# Side-chain replacements in a nanobody against a VapC ribonuclease

The target was a bacterial PIN domain ribonuclease of the VapC toxin family.

Target sequence: MILYMDTSALVKRYFEEEMAQDTVKKCREADLMATSCVAYAEALSAIYRKAREESINSGTLSMLVDTLEAEWDGFFRIPVNDSLNSIIKTLGANYPLRGFDSIHLASALLLQSRVSEQVVFACFDEKLVSAASSEGLKIFPQH

Starting nanobody (numbered sequentially, not by an antibody scheme): QVQLQESGGGLVQAGGSLRLSCAASGNTSNILYMGWYRQAPGKEREFVAAIHIYGEAYYADSVKGRFTISRDNAKNTVYLQMNSLKPEDTAVYYCASVLSGYWGQGTQVTVSS

Folding the sequences together gives this model.
Amino acid sequence: MILYMDTSALVKRYFEEEMAQDTVKKCREADLMATSCVAYAEALSAIYRKAREESINSGTLSMLVDTLEAEWDGFFRIPVNDSLNSIIKTLGANYPLRGFDSIHLASALLLQSRVSEQVVFACFDEKLVSAASSEGLKIFPQH
Amino acid sequence: QVQLQESGGGLVQAGGSLRLSCAASGNTSNILYMGWYRQAPGKEREFVAAIHIYGEAYYADSVKGRFTISRDNAKNTVYLQMNSLKPEDTAVYYCASVLSGYWGQGTQVTVSS
Repeated sequence: MILYMDTSALVKRYFEEEMAQDTVKKCREADLMATSCVAYAEALSAIYRKAREESINSGTLSMLVDTLEAEWDGFFRIPVNDSLNSIIKTLGANYPLRGFDSIHLASALLLQSRVSEQVVFACFDEKLVSAASSEGLKIFPQH
Repeated sequence: QVQLQESGGGLVQAGGSLRLSCAASGNTSNILYMGWYRQAPGKEREFVAAIHIYGEAYYADSVKGRFTISRDNAKNTVYLQMNSLKPEDTAVYYCASVLSGYWGQGTQVTVSS
């Protein structure tokens, strides 16, 4: 299966939050990890924000940033361009999604339309999960 | 909810070796990285090494090639093998959950010239 991660799932690889170990395990089971190109900026901003709020040791911060940088090259990254616009327009008409949430869901739907392997949508935002499920994507975590 | 207990510190001659251990107990389900930090008198605590639950390791530049971090998930224990020790490695060494803020009590490592 292909695991598409929105930013709420992606940051579980770097933050010690609820479901962090489960998310890492799911990533290791995947044949491919995918996300949007926008997720780099979102994840990096989240790491630096956490470092400021929690006064994280500079060596620890370097470890987190280096890990994101090294792993980013291994993700299948969906660009943000006009190929998403018709999907985003349809999602906006059907669901009350934020702009970046629409990019993530549209990216996952585009990916699913171009591959025969099952795309699983990894996300921890209830509204986005509900929209993804209604669009026919399998969801991680299942609840 | 996590308790960390270090062991293996002591006095060693320059060029020698020591192996530190850190046993973790309690609820470790949210922990991704365990690591080692050190603090010499009058200095800030510095990062030494960290290891991911799946075995990927990261090192401070000052210890690369000399120190090796490892873990035994069955025993919930993390190890720091310290080789080619130098007097500047003298410090109290702390085991920590790198991002969750749990700390051990520390173990003294003293390297004599």

All structures here were computed, and every effect on binding is a prediction drawn from the modelled interface, not a measurement.

## I53R

With I53R, the nanobody was predicted to hold the target far less firmly than its parent, the starting design. I53, in CDR2, had rested against target Q21, while the arginine candidate could not be placed on the target with any confidence. A compact, branched hydrocarbon can cover the nonpolar stem of a glutamine, and a long, charged side chain was probably a poor substitute. The starting design remained the parent.

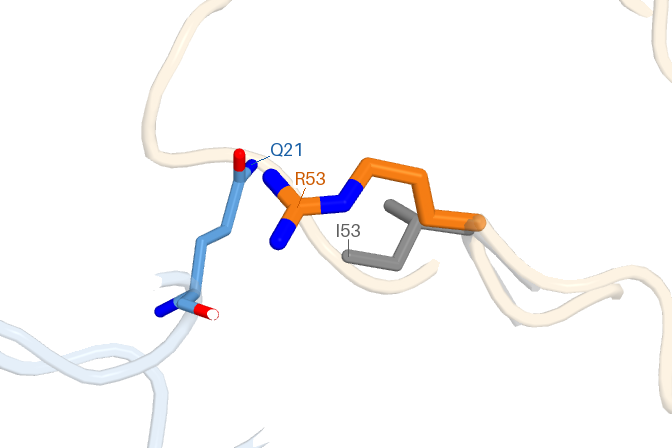
I53R near target Q21, with the candidate laid onto the earlier design's pose, the old side chain in gray, the new one in orange and target residues in blue. Here and below, any dashes link polar atoms that lie close in one sampled model; the text counts only contacts that most of the models share.

## I31V/Y33S

When I31V/Y33S was introduced, the computed verdict was a large impairment of binding. Both positions lie in CDR1, where I31 had made a backbone hydrogen bond to target Q21. Y33 had bonded to target E16 through its backbone and leaned against target M63.

No reliable binding mode emerged for the candidate. Valine only trims a methylene group, whereas serine gives up a whole aromatic ring, so Y33S was the likelier culprit, but the pair could not separate the two. Neither was kept.

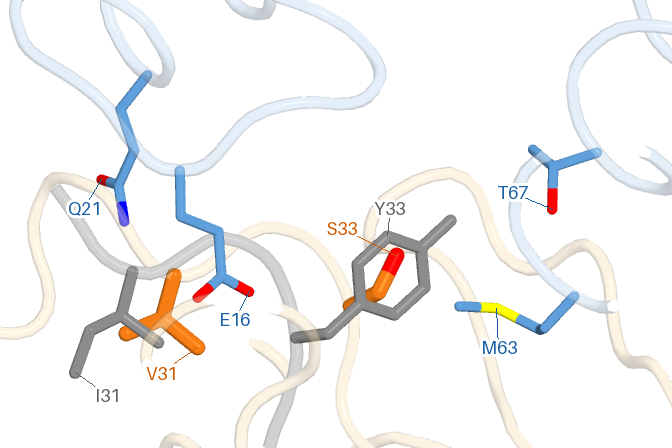
I31V/Y33S with target E16, Q21, M63 and T67.

## Y33F

Predicted affinity for the Y33F variant went down. Phenylalanine kept both the backbone bond to target E16 and the contact with target M63, and the neighbouring binder residue L32 even gained a contact with target Y14. The contacts therefore did not explain the loss. Since the only chemical difference was the tyrosine hydroxyl, that group presumably mattered, perhaps by suiting partly polar surroundings. The parent kept its tyrosine.

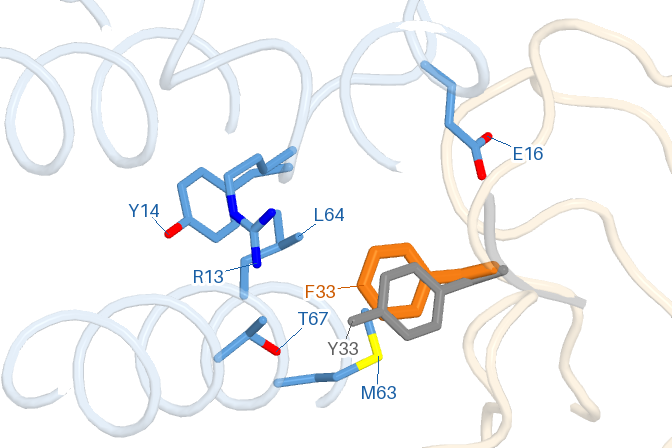
Y33F among target R13, Y14, E16, M63, L64 and T67.

## I53Q

Benchmarked against the parent, the I53Q variant ranked far lower for predicted binding. The isoleucine contact with target Q21 gave way to a complex with no dependable arrangement. Glutamine is neutral and shorter than arginine, so positive charge alone could not account for both results at this position. A need for nonpolar bulk, or for the branched shape of isoleucine, would fit both. I53 stayed.

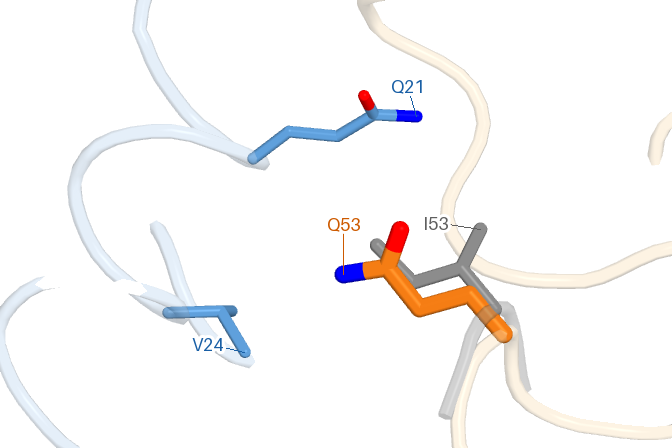
I53Q beside target Q21 and V24.

## S29T/L32E

With S29T/L32E, the modelled hold on the target was much weaker. In the parent's CDR1, S29 had made a backbone hydrogen bond to target Q21. L32 had nestled against target E16, A20 and Q21 while its backbone bonded to E16.

The candidate's position on the target was left uncertain. Glutamate would put a negative charge where a hydrophobic side chain had fitted, right beside the acidic E16. That was a plausible cause, although an effect of threonine's extra methyl group could not be excluded. Both replacements were dropped.

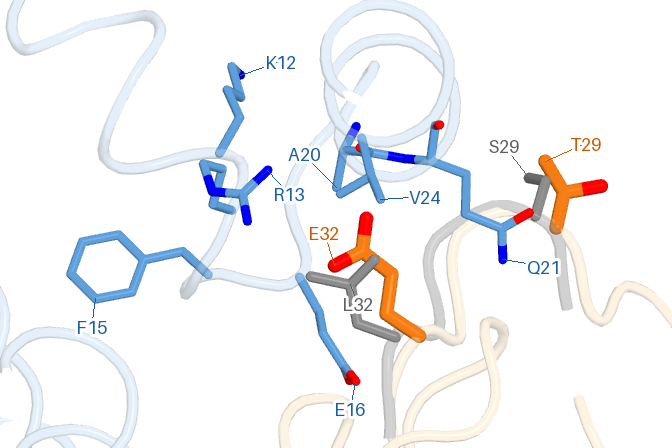
S29T/L32E laid onto the earlier design's pose, with target K12, R13, F15, E16, A20, Q21 and V24.

## Y33D

For Y33D, the prediction was a severe impairment of binding, with no trustworthy docking geometry. Aspartate offers little surface to replace the ring that had met target M63, and it would bring a carboxylate close to target E16. Together with the milder loss from phenylalanine, this suggested that the ring did much of the work and the hydroxyl added to it. The parent was unchanged.

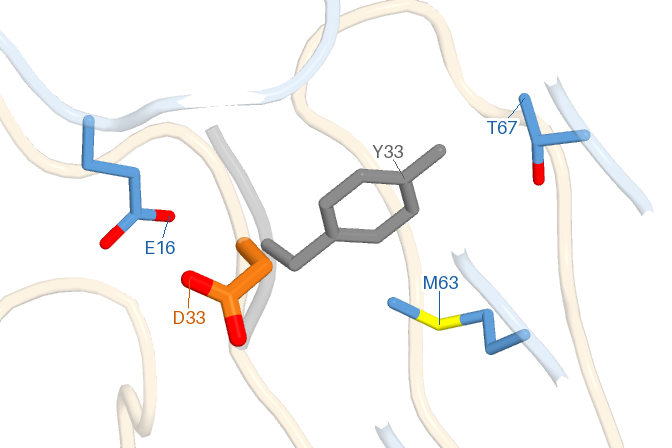
Y33D laid onto the earlier design's pose, with target E16, M63 and T67.

## Y54L/Y58V

Computed affinity for the Y54L/Y58V variant dropped steeply. These CDR2 tyrosines had reached different target helices. Y54 lay against target V24 and R28, while Y58 touched target M63 and D66 and hydrogen-bonded to D66.

Without them, the nanobody found no convincing seat. Leucine and valine are hydrophobic, but they lack the flat face that suits an arginine or methionine and the hydroxyl that can bond to an aspartate. How the loss divided between them was unknown, and neither was carried forward.

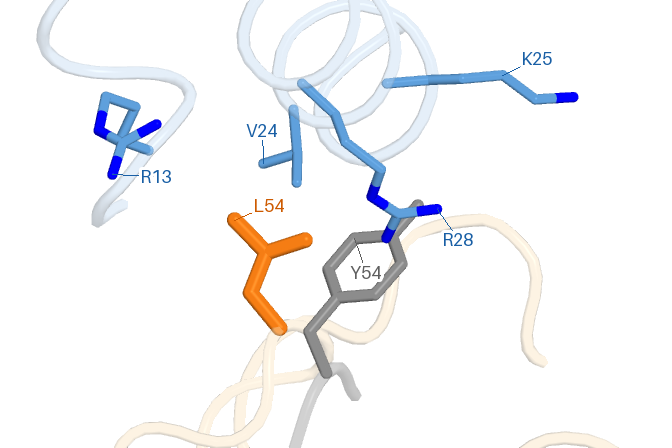
The Y54L site with target R13, V24, K25 and R28.

## Y33F/Y58L

Set against the parent, Y33F/Y58L ranked far lower for predicted binding. Both tyrosines had touched target M63, with Y33 also bonded through its backbone to target E16 and Y58 bonded to target D66. This candidate had no well-defined bound position.

Y33F alone had cost less and had kept its contacts, so Y58L appears to have added to the damage, at least in this combination. The loss of a ring beside M63 and a donor for D66 would explain that. The starting design was still the parent.

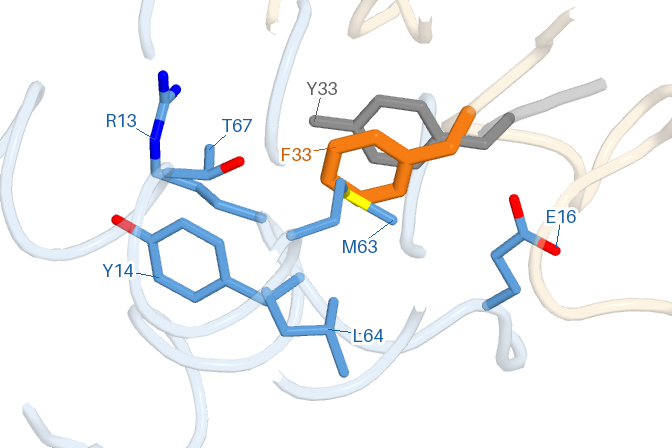
The Y33F site with target R13, Y14, E16, M63, L64 and T67.

## L99N

With L99N, the nanobody was predicted to hold the target far more firmly. L99, in CDR3, had lain against target E16 and L64. Asparagine gave up the L64 contact but stayed against E16, formed hydrogen bonds to the target backbone at Y14 and E16, and also bonded to E16 through its own backbone. Elsewhere, binder L32 gained contact with target Y14, framework F47 with target M63, and binder S100 with target E16.

The exposed backbone of this target loop apparently offered polar partners that leucine could not use. A short amide, able both to donate and to accept hydrogen bonds, suited them well. This candidate became the parent.

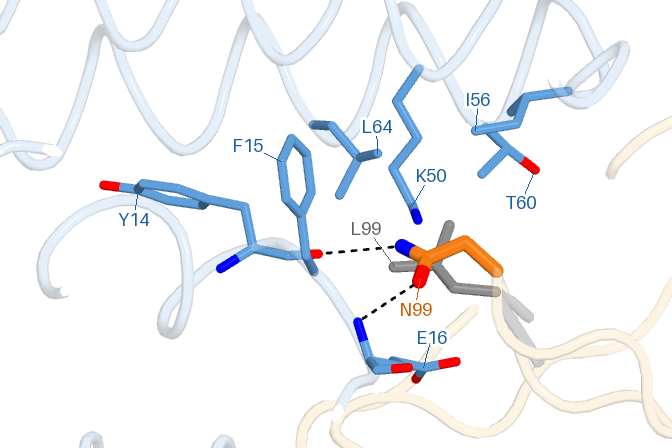
L99N with target Y14, F15, E16, K50, I56, T60 and L64.

## Y33L

When Y33L was introduced into the new parent, the computed verdict was a large impairment. Tyrosine's contacts with target E16 and M63 gave way to an unresolved binding mode. Leucine is a reasonable partner for methionine in general, so hydrophobicity alone did not seem to be enough here. The results at position 33 pointed to the size and flat shape of an aromatic ring. The L99N design remained the parent.

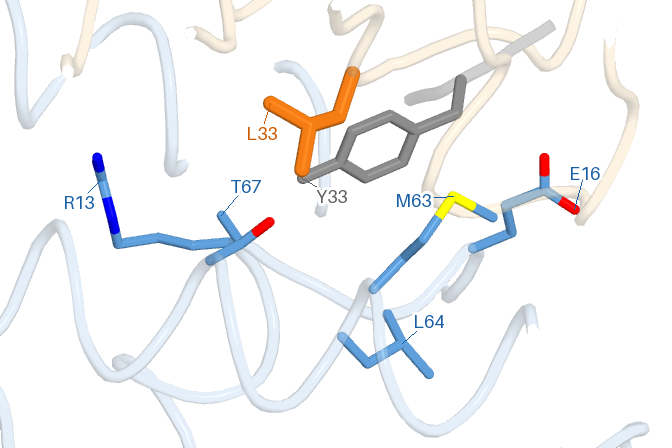
Y33L among target R13, E16, M63, L64 and T67.

## N30G/E56S

Predicted affinity for the N30G/E56S variant went up. In CDR1, N30 had rested against target E17, while glycine only grazed target E16, E17 and Q21. Binder position 56, in CDR2, made no lasting target contact as either glutamate or serine. Nearby, binder Y58 traded a hydrogen bond to target T67 for contact and a hydrogen bond with target D66.

Glycine may have eased the CDR1 backbone into place, or removing a negative charge may have helped CDR2 approach D66. Neither replacement was tested alone, so neither could take the credit. Both joined L99N in the new parent.

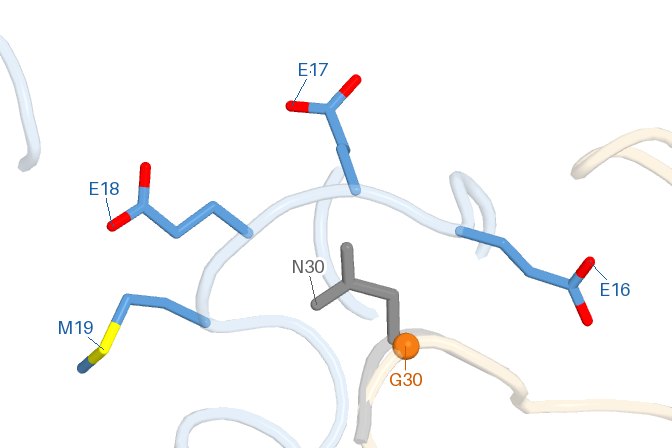
The N30G site with target E16, E17, E18 and M19.

## L32R

Compared with that parent, L32R ranked far lower for predicted binding. L32 had been surrounded by target R13, Y14, E16, A20 and Q21, with its backbone bonded to E16. With arginine, the complex could no longer be modelled with confidence.

Although a positive charge might seem a good match for E16, it would also lie near R13, in a space that had fitted leucine. The earlier candidate carrying L32E had fared similarly, consistent with a site that disfavors charge of either sign. L32 was retained.

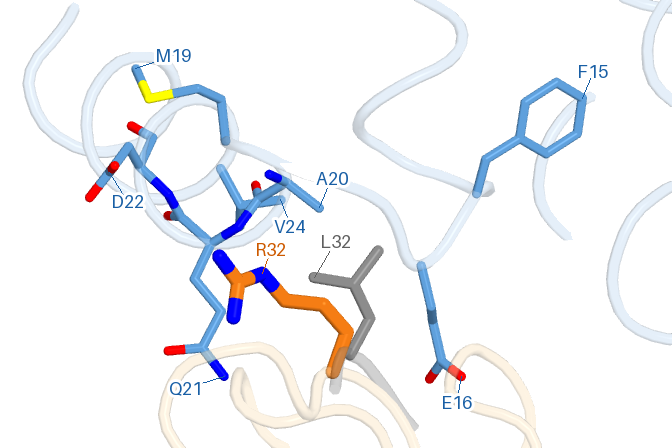
L32R laid onto the earlier design's pose, with target F15, E16, M19, A20, Q21, D22 and V24.

## N99L

With N99L, which restored the original residue, the modelled grip on the target was far weaker. Leucine regained target L64 and kept both the contact with target E16 and its own backbone bond to it. However, it lost asparagine's hydrogen bonds to the target backbone at Y14 and E16, along with a contact that N99 made with target K50 in this parent. Binder L32 also lost target Y14, and binder Y58 switched from target D66 to T67.

Asparagine was thus favored both with and without N30G/E56S, which strengthened the case for those hydrogen bonds. The parent kept N99.

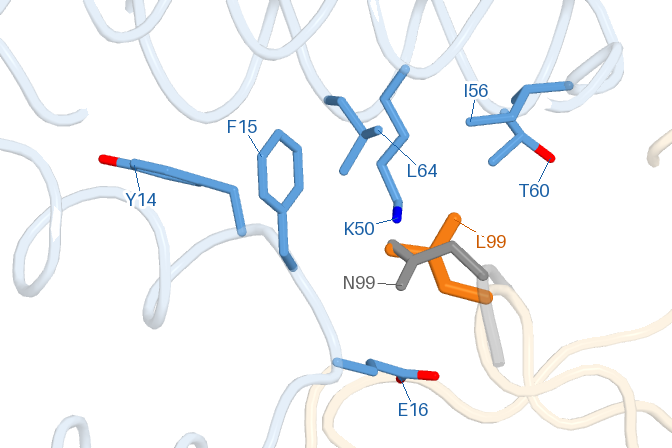
N99L with target Y14, F15, E16, K50, I56, T60 and L64.

## G30A

For G30A, the computed verdict was essentially no change in binding. Where glycine had only brushed the target, alanine settled against target E17. There was evidently room for a methyl group, but the contact brought no clear benefit. The result also suggested that glycine's unusual backbone freedom was not essential. The parent stayed as it was.

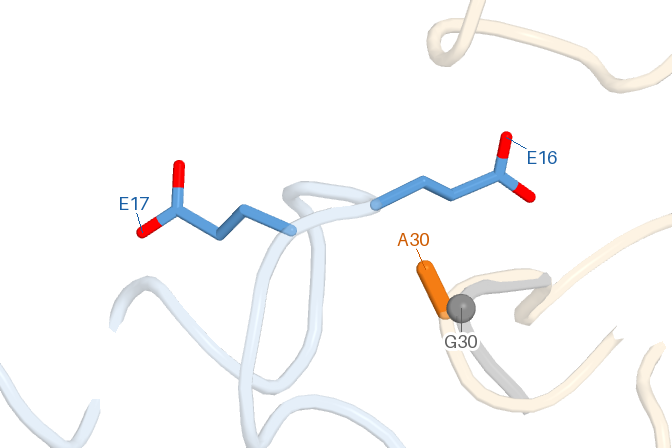
G30A beside target E16 and E17.

## S97H

Predicted affinity for the S97H variant went down. S97, in CDR3, had only skimmed target E16, and histidine formed a hydrogen bond to it. At the same time, binder N99 lost its backbone bond to E16, and binder S100 lost both its backbone and side-chain bonds to that residue. The larger ring probably competed for the glutamate or displaced the loop, so the new bond came at the cost of an existing network. Serine was kept.

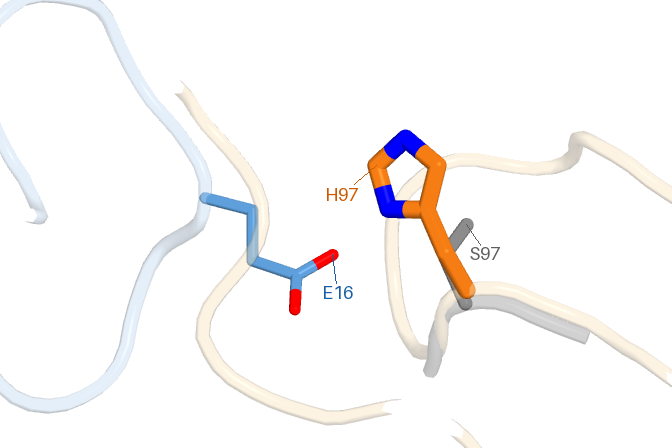
S97H beside target E16.

## G30L

Benchmarked against the parent, G30L ranked far lower for predicted binding. Like glycine, leucine made only glancing contact with target E16 and Q21, and it no longer brushed E17. The clearer changes were remote: binder Y58 left target D66 for a hydrogen bond to T67, and binder V98 lost target M63.

The local contacts did not explain so large a drop. Since alanine was tolerated, a bulky hydrophobic group may have disturbed CDR1 and shifted how the nanobody sat. The replacement was not kept.

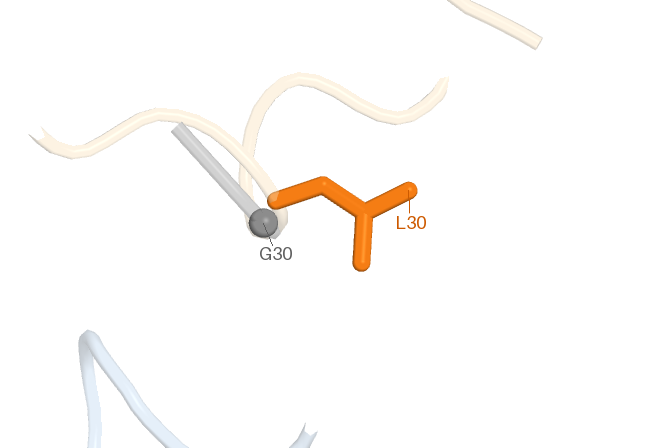
G30L, with no target residue close enough to be drawn.

## What the predictions favor against this target

The best design was N30G/E56S/L99N, which had a confidently modelled interface and was predicted to bind far better than the starting nanobody.

Final sequence: QVQLQESGGGLVQAGGSLRLSCAASGNTSGILYMGWYRQAPGKEREFVAAIHIYGSAYYADSVKGRFTISRDNAKNTVYLQMNSLKPEDTAVYYCASVNSGYWGQGTQVTVSS

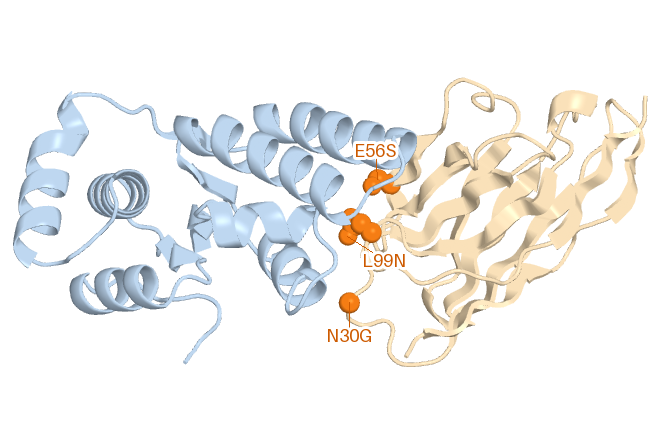
The whole final complex, with the target in pale blue, the binder in pale orange and the side chains that differ from the start as orange spheres.

The predictions favored a binder that met the target loop around E16 with short polar side chains. N99 bonded to the loop's backbone and gave the clearest gain, while S100 bonded to E16 and a small S97 left that network intact. In CDR1, the backbone of T28, S29 and I31 held target Q21, and that of L32 and Y33 held target E16. Position 30 did best with glycine or alanine, while serine at 56 was supported only as part of a pair.

Around this polar centre, the favored side chains were nonpolar at L32 and I53, beside target A20 and Q21, and aromatic at Y33 and Y58, beside target M63. Tyrosine outranked phenylalanine at 33, and at 58 it could bond to target D66. Y54 covered target V24 and R28, though it was never replaced alone. Binder V98 and framework Y37, R45 and F47 met the target stretch from N57 to M63, but their preferences went untested.

The changes to avoid, according to these predictions, were charge at binder position 32, long polar side chains at 53, loss of the interface tyrosines, leucine at 30 or 99, and any added bulk at 97 that disrupts the hydrogen bonds already holding target E16.